Our target was an acyl carrier protein from Bacteroidota, one of a family of small proteins that carry growing acyl chains during biosynthesis. The site was an acidic stretch of helix, strand and loop, with hydrophobic residues set among the charges.

The target sequence: MDNKKLKETIISVVEDFFEDELEIEFDKSVTDCKLFGGDGPLDSMSLVTLLVNLEEVIEDEFNISLVLANEKAMSRRTSPFSRLNYLIDFILEEIQNSNEK

The starting binder, an antibody Fv: VH: QVQLLESGGKLVKPGGSLRLSCAASGFTFSDHHMIWIRQAPGKGLEWISYIKKDGSKKIYADSLMGRFTISRDNAKNSLYLQMNSLRTEDTAVYYCARVDKEPISPNYSALVLDHWGQGTLVTVSS VL: DIVMTQSPLSLPVTPGEPASISCRSSQSVDVTDTLTYLEWYLQKPGQSPQLLIYLASNRFSGVPDRFSGSGSGTDFTLKISRVEAEDAGVYYCMQRGQGPYTFGGGTKVEIK

Here is the predicted structure of the unmutated complex.
């Protein structure tokens, strides 16, 4: 698994979602962008839509089936969906856990 | 200096075809989504079509019923509107507009229509 | 399609007095809890439209502070605190919350 390619893919999906669905552009030079909660741009509906898009792209490009909005994610002390870096780390962890089985 | 210049508007008969152009200068055209909007004489504004900066996504107003096609050539800094099966109700001034960004937080910007061309008149009449 | 309804249709105003223009959408134009894609444009006589307000309440660069926008969901207002002669023209609201994007019918502001 090329984690650099996966990270770039996740960022590209988030960029496209922001532009196409929300009509906003995030600053590519800022790696710790807020996503969901606080003053982040996503609400519950748009977050779910983004996560579904990510699941589909990851399956198509990496042949890995994921469910990103799962009970483990909802029970975490720090939401993995609040910031772009947290989301990336969460997806990498979920893929690594799947591969180790 | 940002400029958008529409051209190609003229008198055409109902059922005819016409291709409008919008020439862009003073900015990096390939970084911007583009929109066509029209205004019938003495009437209000009507959004027609949108095209993503890379051309990969196109959206049309339902009222066009598939008769118009938006396209762009980023190498020529040009936006196009191909109009087919023209009707008298298509008589209007046609504007192109640029989508640009306005910061709303340190992390991201809203996309807005910040610049409109001067328009080109299309008249559809027998 | 979301229908945008403006009132009044015509608004004669004496210079120096306030003006208020209403825009109502047939359904919510909020894209998220924080993003409301309602814009206001002014078309001066003989000119193309120019952006005044975006995201319901943000003034575009170079727009005088006498212009203000407010509202969310389905009800929106553009206010001009003291109208000047250069403010004459037709004001349009536009929603971009749901494609296809739609404009209101316009409000003609006339200087008496």

None of these antibodies was made or tested, and all structures and binding outcomes were computed. Numbering ran sequentially along each chain, and residues not marked heavy or light belonged to the target.

The first round was heavy Leu111Gly, in CDR-H3. The leucine lay against target Glu23 and Ile24 and shared a backbone hydrogen bond with Glu23. Predicted binding went down relative to the starting design, which stayed in place. The variant had no reliable pose, but glycine probably removed useful packing and loosened the loop.

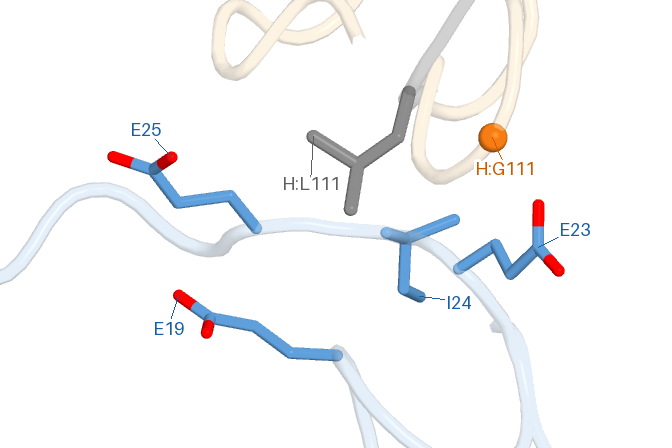
Heavy Leu111Gly overlaid on the earlier pose, with the old side chain gray, the new residue orange, and target Glu19, Glu23, Ile24 and Glu25 blue. Here and below, any dashes link polar atoms that lie close in one sampled model; the text follows the consensus of the predictions, so the two can differ.

Next came heavy Tyr108Leu, in the same loop, where the tyrosine touched target Ile24, Phe26 and Pro41. This mutation seemed to help predicted binding and was carried forward. Leucine nestled among Phe18, Phe26, Cys33 and Pro41, while heavy Asn107 and light Thr32 gained hydrogen bonds to the target backbone. A compact aliphatic side chain apparently suited this hydrophobic patch better than a ring.

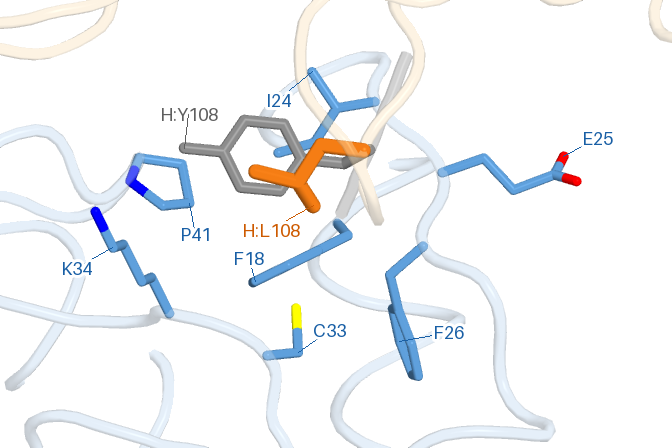
Heavy Tyr108Leu among target Phe18, Ile24, Phe26, Cys33 and Pro41.

Heavy Ile104Arg changed a CDR-H3 residue that only grazed target Ile24. When introduced, it severely impaired modelled binding and was dropped. No dependable pose emerged, and so faint an original contact did not explain the size of the loss.

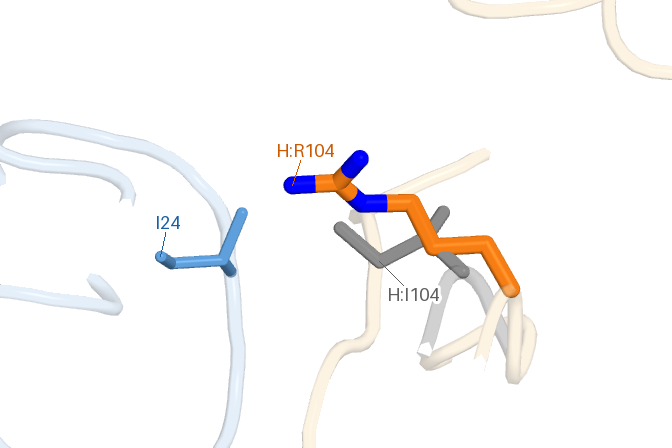
Heavy Ile104Arg overlaid on the earlier pose, beside target Ile24.

Round four was light Thr32Ser, in CDR-L1. The threonine hydrogen-bonded to the backbone of target Pro41 and rested against Pro41 and Asp43. Predicted binding fell far below the best design so far, so threonine stayed. The variant could not be placed with confidence. Serine retained the hydroxyl, suggesting that the missing methyl mattered for packing or loop shape.

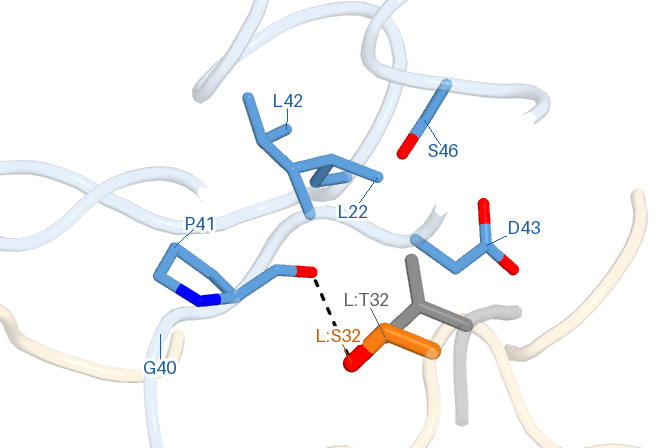
Light Thr32Ser near target Leu22, Pro41 and Asp43.

Light Tyr37Leu, also in CDR-L1, replaced a tyrosine that touched target Leu22 and Glu23 and hydrogen-bonded to their backbone. It appeared to help computed binding and was kept. Leucine touched only Glu23, but the surrounding contacts rearranged. Heavy Lys57 took over the Asp20 salt bridge from heavy Lys52, heavy Leu108 reached Ile24, and heavy Lys53 lost its bridge to Glu19. Perhaps the smaller side chain let the interface settle, outweighing the lost bonds.

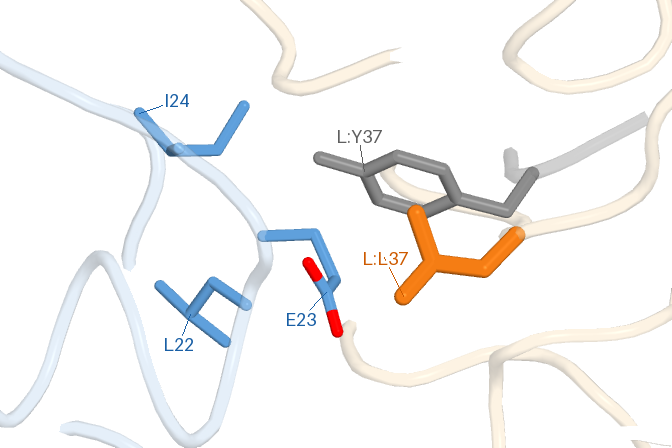
Light Tyr37Leu beside target Leu22, Glu23 and Ile24.

Heavy Leu108Arg revisited the leucine now lying against target Phe18, Ile24, Phe26 and Pro41. In this binder, the mutation greatly weakened predicted binding and was discarded. The antibody adopted a different pose, with arginine against Ile64, Leu66, Ile95, Asn97 and Ser98. The original hydrophobic patch probably could not accommodate a buried charge.

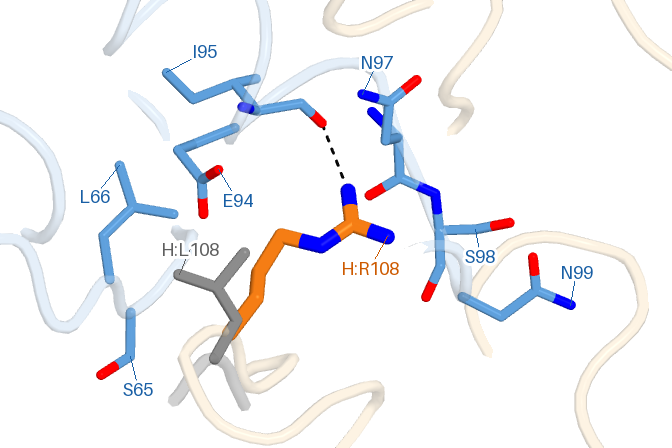
Heavy Leu108Arg near target Leu66, Ile95, Asn97 and Ser98, with the earlier binder overlaid on the variant.

Round seven was light Val31Ala, at a CDR-L1 valine touching target Leu22. Predicted binding was about level with the best design so far, and valine remained. Alanine still reached Leu22, and light Leu37 now touched it too, which may have offset the smaller side chain.

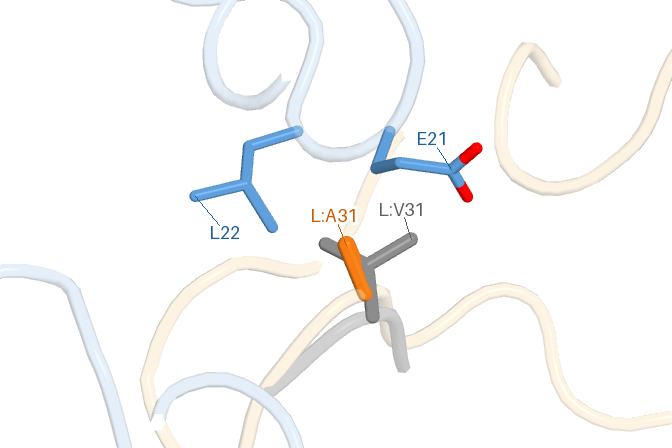
Light Val31Ala beside target Glu21 and Leu22.

Heavy Ser109Val altered a CDR-H3 serine whose backbone paired with that of target Glu25. It seemed to matter little for modelled binding and was not adopted. Valine preserved the hydrogen bond and added packing against Glu25. Other contacts formed, but heavy Lys52 lost its salt bridge to Asp16, so gains and losses may have cancelled.

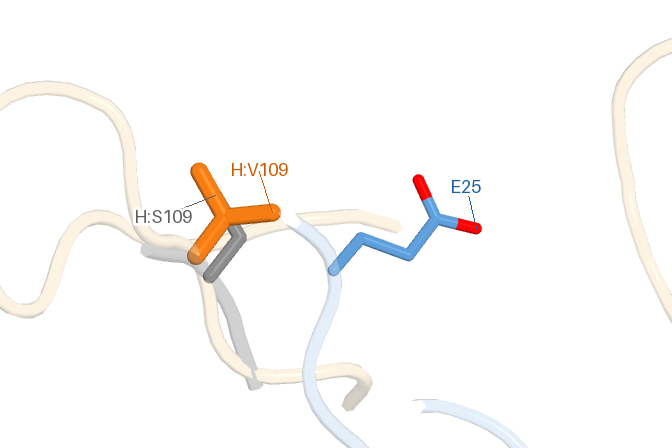
Heavy Ser109Val beside target Glu25.

Then came heavy Lys101Arg, at a CDR-H3 lysine that formed a salt bridge with target Glu25. Once introduced, it improved predicted binding and joined the best design so far. Arginine kept the bridge and also lay against Glu25, while CDR-L1 gained contacts with Leu22, Gly40 and Pro41. The broad guanidinium group plausibly supplied extra contact surface along with the same charge.

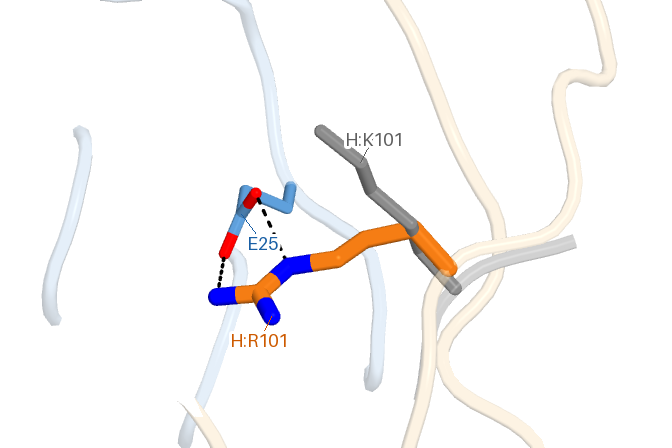
Heavy Lys101Arg beside target Glu25.

Heavy Lys53Arg made the same exchange in CDR-H2, where the lysine only brushed target Glu25. Computed binding stayed roughly flat, and lysine was retained. Arginine formed salt bridges with Glu15, Glu19 and Glu25, so the contacts alone did not explain the result. Possibly the cost of stripping water from those charges consumed the gain.

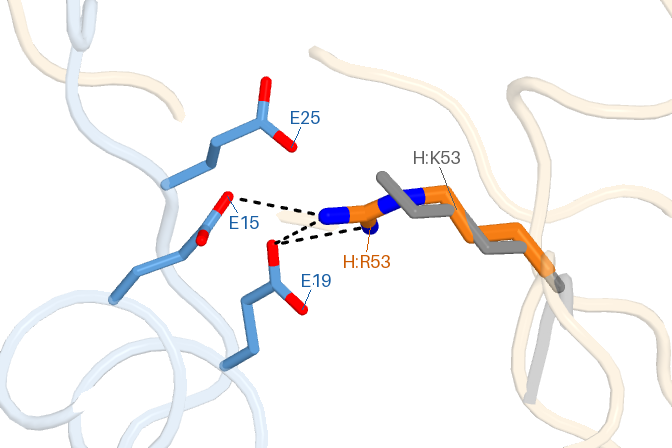
Heavy Lys53Arg with target Glu15, Glu19 and Glu25.

Round eleven, heavy Ser109Asp, returned to the serine paired with the backbone of target Glu25. This seemed to hurt predicted binding and was set aside. The pose shifted, the aspartate's backbone paired with Ser65 instead, and heavy-chain contacts with Glu19, Asp20 and Val30 disappeared. Since valine had been tolerated, repulsion from the acidic strand was a likelier cause than size.

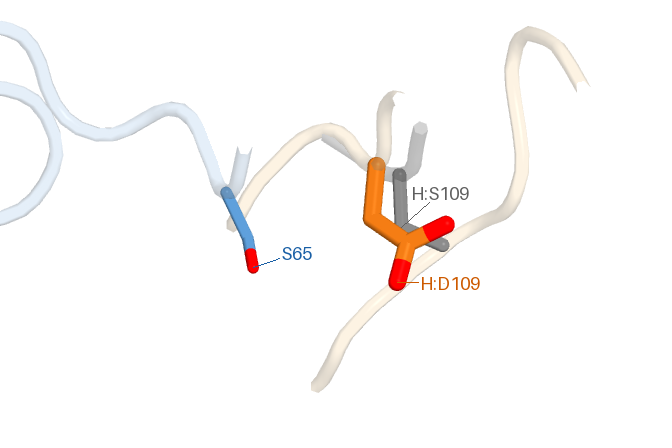
Heavy Ser109Asp near target Ser65, with the earlier binder overlaid on the variant.

Light Val31Ala then came up again, now alongside heavy Arg101, with the valine still touching target Leu22. In this background it had no clear effect on predicted binding and was not kept. Alanine and light Leu37 both touched Leu22, although hydrogen bonds elsewhere to Asp32 and Gly40 were lost. A small nonpolar side chain apparently sufficed.

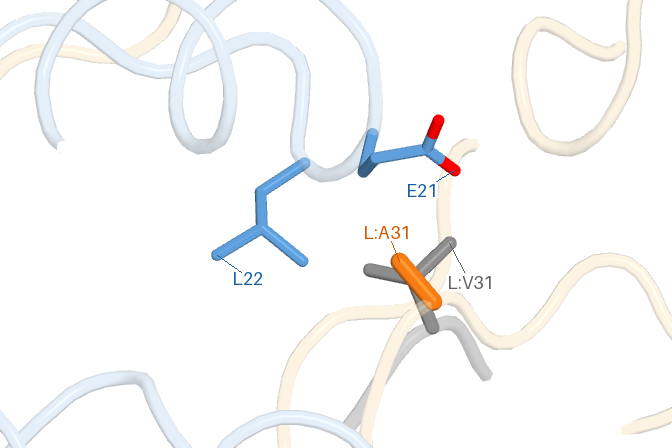
Light Val31Ala with target Glu21 and Leu22.

Light Thr32Met replaced the threonine that now contacted target Leu22, Pro41 and Asp43 and hydrogen-bonded to the Pro41 backbone. Modelled binding dropped steeply against the best design so far, and threonine stayed. The antibody sat in another pose, with methionine against Leu6, Phe62 and Ile95. Together with the serine result, this suggested that the position needed both a hydroxyl and a short, branched shape.

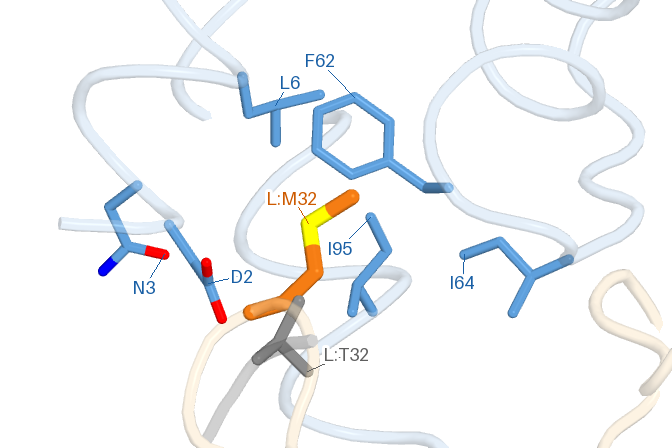
Light Thr32Met near target Leu6, Phe62 and Ile95, with the earlier binder overlaid on the variant.

Heavy Leu111Tyr changed the leucine resting on target Glu19, Glu23 and Ile24, with its backbone bonded to Glu23. The mutation appeared to hurt computed binding and was left behind. Tyrosine kept those contacts, hydrogen-bonded to Glu19 and reached Glu25, but heavy Lys52 lost Asp16 and light Thr32 lost Leu22. Glycine had probably offered too little bulk here, and tyrosine enough to disturb other contacts.

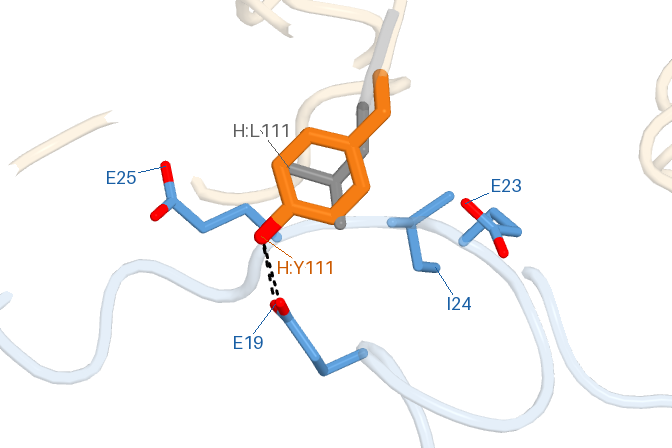
Heavy Leu111Tyr among target Glu19, Glu23, Ile24 and Glu25.

Round fifteen was heavy Arg101Gln, at the arginine that lay against target Glu25 and formed a salt bridge with it. When introduced, it impaired predicted binding, so arginine remained. Glutamine still touched Glu25, but offered a neutral hydrogen bond in place of the bridge. Arginine's advantage therefore seemed to come from charge and packing together.

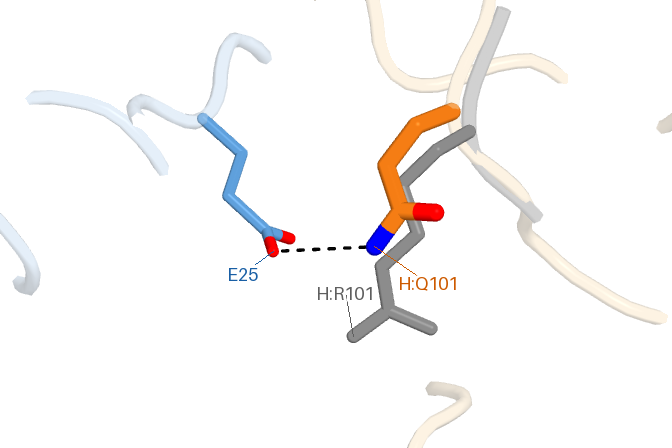
Heavy Arg101Gln beside target Glu25.

Light Val31His put a ring in place of the valine touching target Leu22. Predicted binding went sharply down, and the mutation was rejected. Histidine contacted Glu21 and Leu22 and hydrogen-bonded to the Glu21 backbone. However, heavy Lys57 lost Asp20, light Thr32 lost Leu22, and light Leu35 lost Pro41. The larger, more polar side chain probably displaced its neighbours.

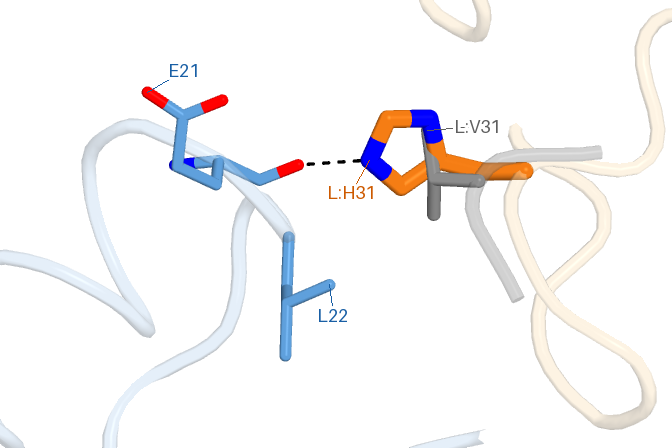
Light Val31His beside target Glu21 and Leu22.

Heavy Lys52Tyr, in CDR-H2, replaced a lysine that formed a salt bridge with target Asp16. It seemed to hurt modelled binding badly and was not retained. Tyrosine hydrogen-bonded to Asp20, but the bridge was gone, and light Thr32 lost Leu22. A neutral ring was probably a poor substitute for a flexible positive charge beside this acidic helix.

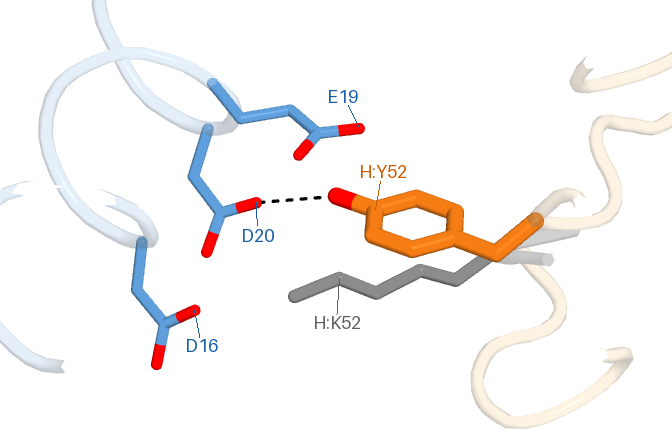
Heavy Lys52Tyr with target Asp16, Glu19 and Asp20.

The best design overall carried heavy Tyr108Leu/Lys101Arg and light Tyr37Leu. It was predicted to bind far better than the start, with moderate confidence in the modelled interface.

Its sequence: VH: QVQLLESGGKLVKPGGSLRLSCAASGFTFSDHHMIWIRQAPGKGLEWISYIKKDGSKKIYADSLMGRFTISRDNAKNSLYLQMNSLRTEDTAVYYCARVDREPISPNLSALVLDHWGQGTLVTVSS VL: DIVMTQSPLSLPVTPGEPASISCRSSQSVDVTDTLTLLEWYLQKPGQSPQLLIYLASNRFSGVPDRFSGSGSGTDFTLKISRVEAEDAGVYYCMQRGQGPYTFGGGTKVEIK

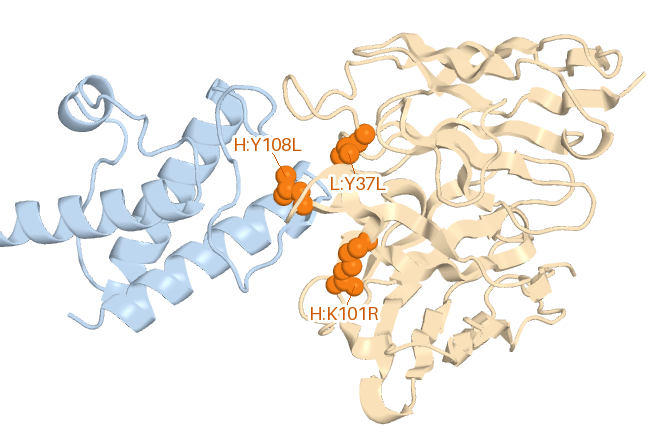
The whole final complex, with the target pale blue, the binder pale orange, and side chains differing from the start as orange spheres.

So what did this target want? The predictions favoured a CDR-H3 that paired its backbone, at heavy 107, 109 and 111, with target Asp27, Glu25 and Glu23. They favoured leucine at heavy 108, in the patch around Phe18, Phe26 and Pro41, and leucine over tyrosine at heavy 111 and light 37. Around that core, they preferred well-placed positive charges, with arginine at heavy 101 for Glu25 and lysine at heavy 52 for Asp16. Heavy Lys57 and light Arg96 also formed salt bridges, though neither was varied. In CDR-L1, they favoured threonine at light 32 and a small nonpolar residue at light 31.

The predictions argued against arginine at heavy 104 or 108, aspartate at heavy 109, glycine at heavy 111, and extra bulk at light 31 or 32. Even on this acidic surface, positive charge had to suit its position, and new contacts at one residue had to be weighed against those lost across the rest of the interface.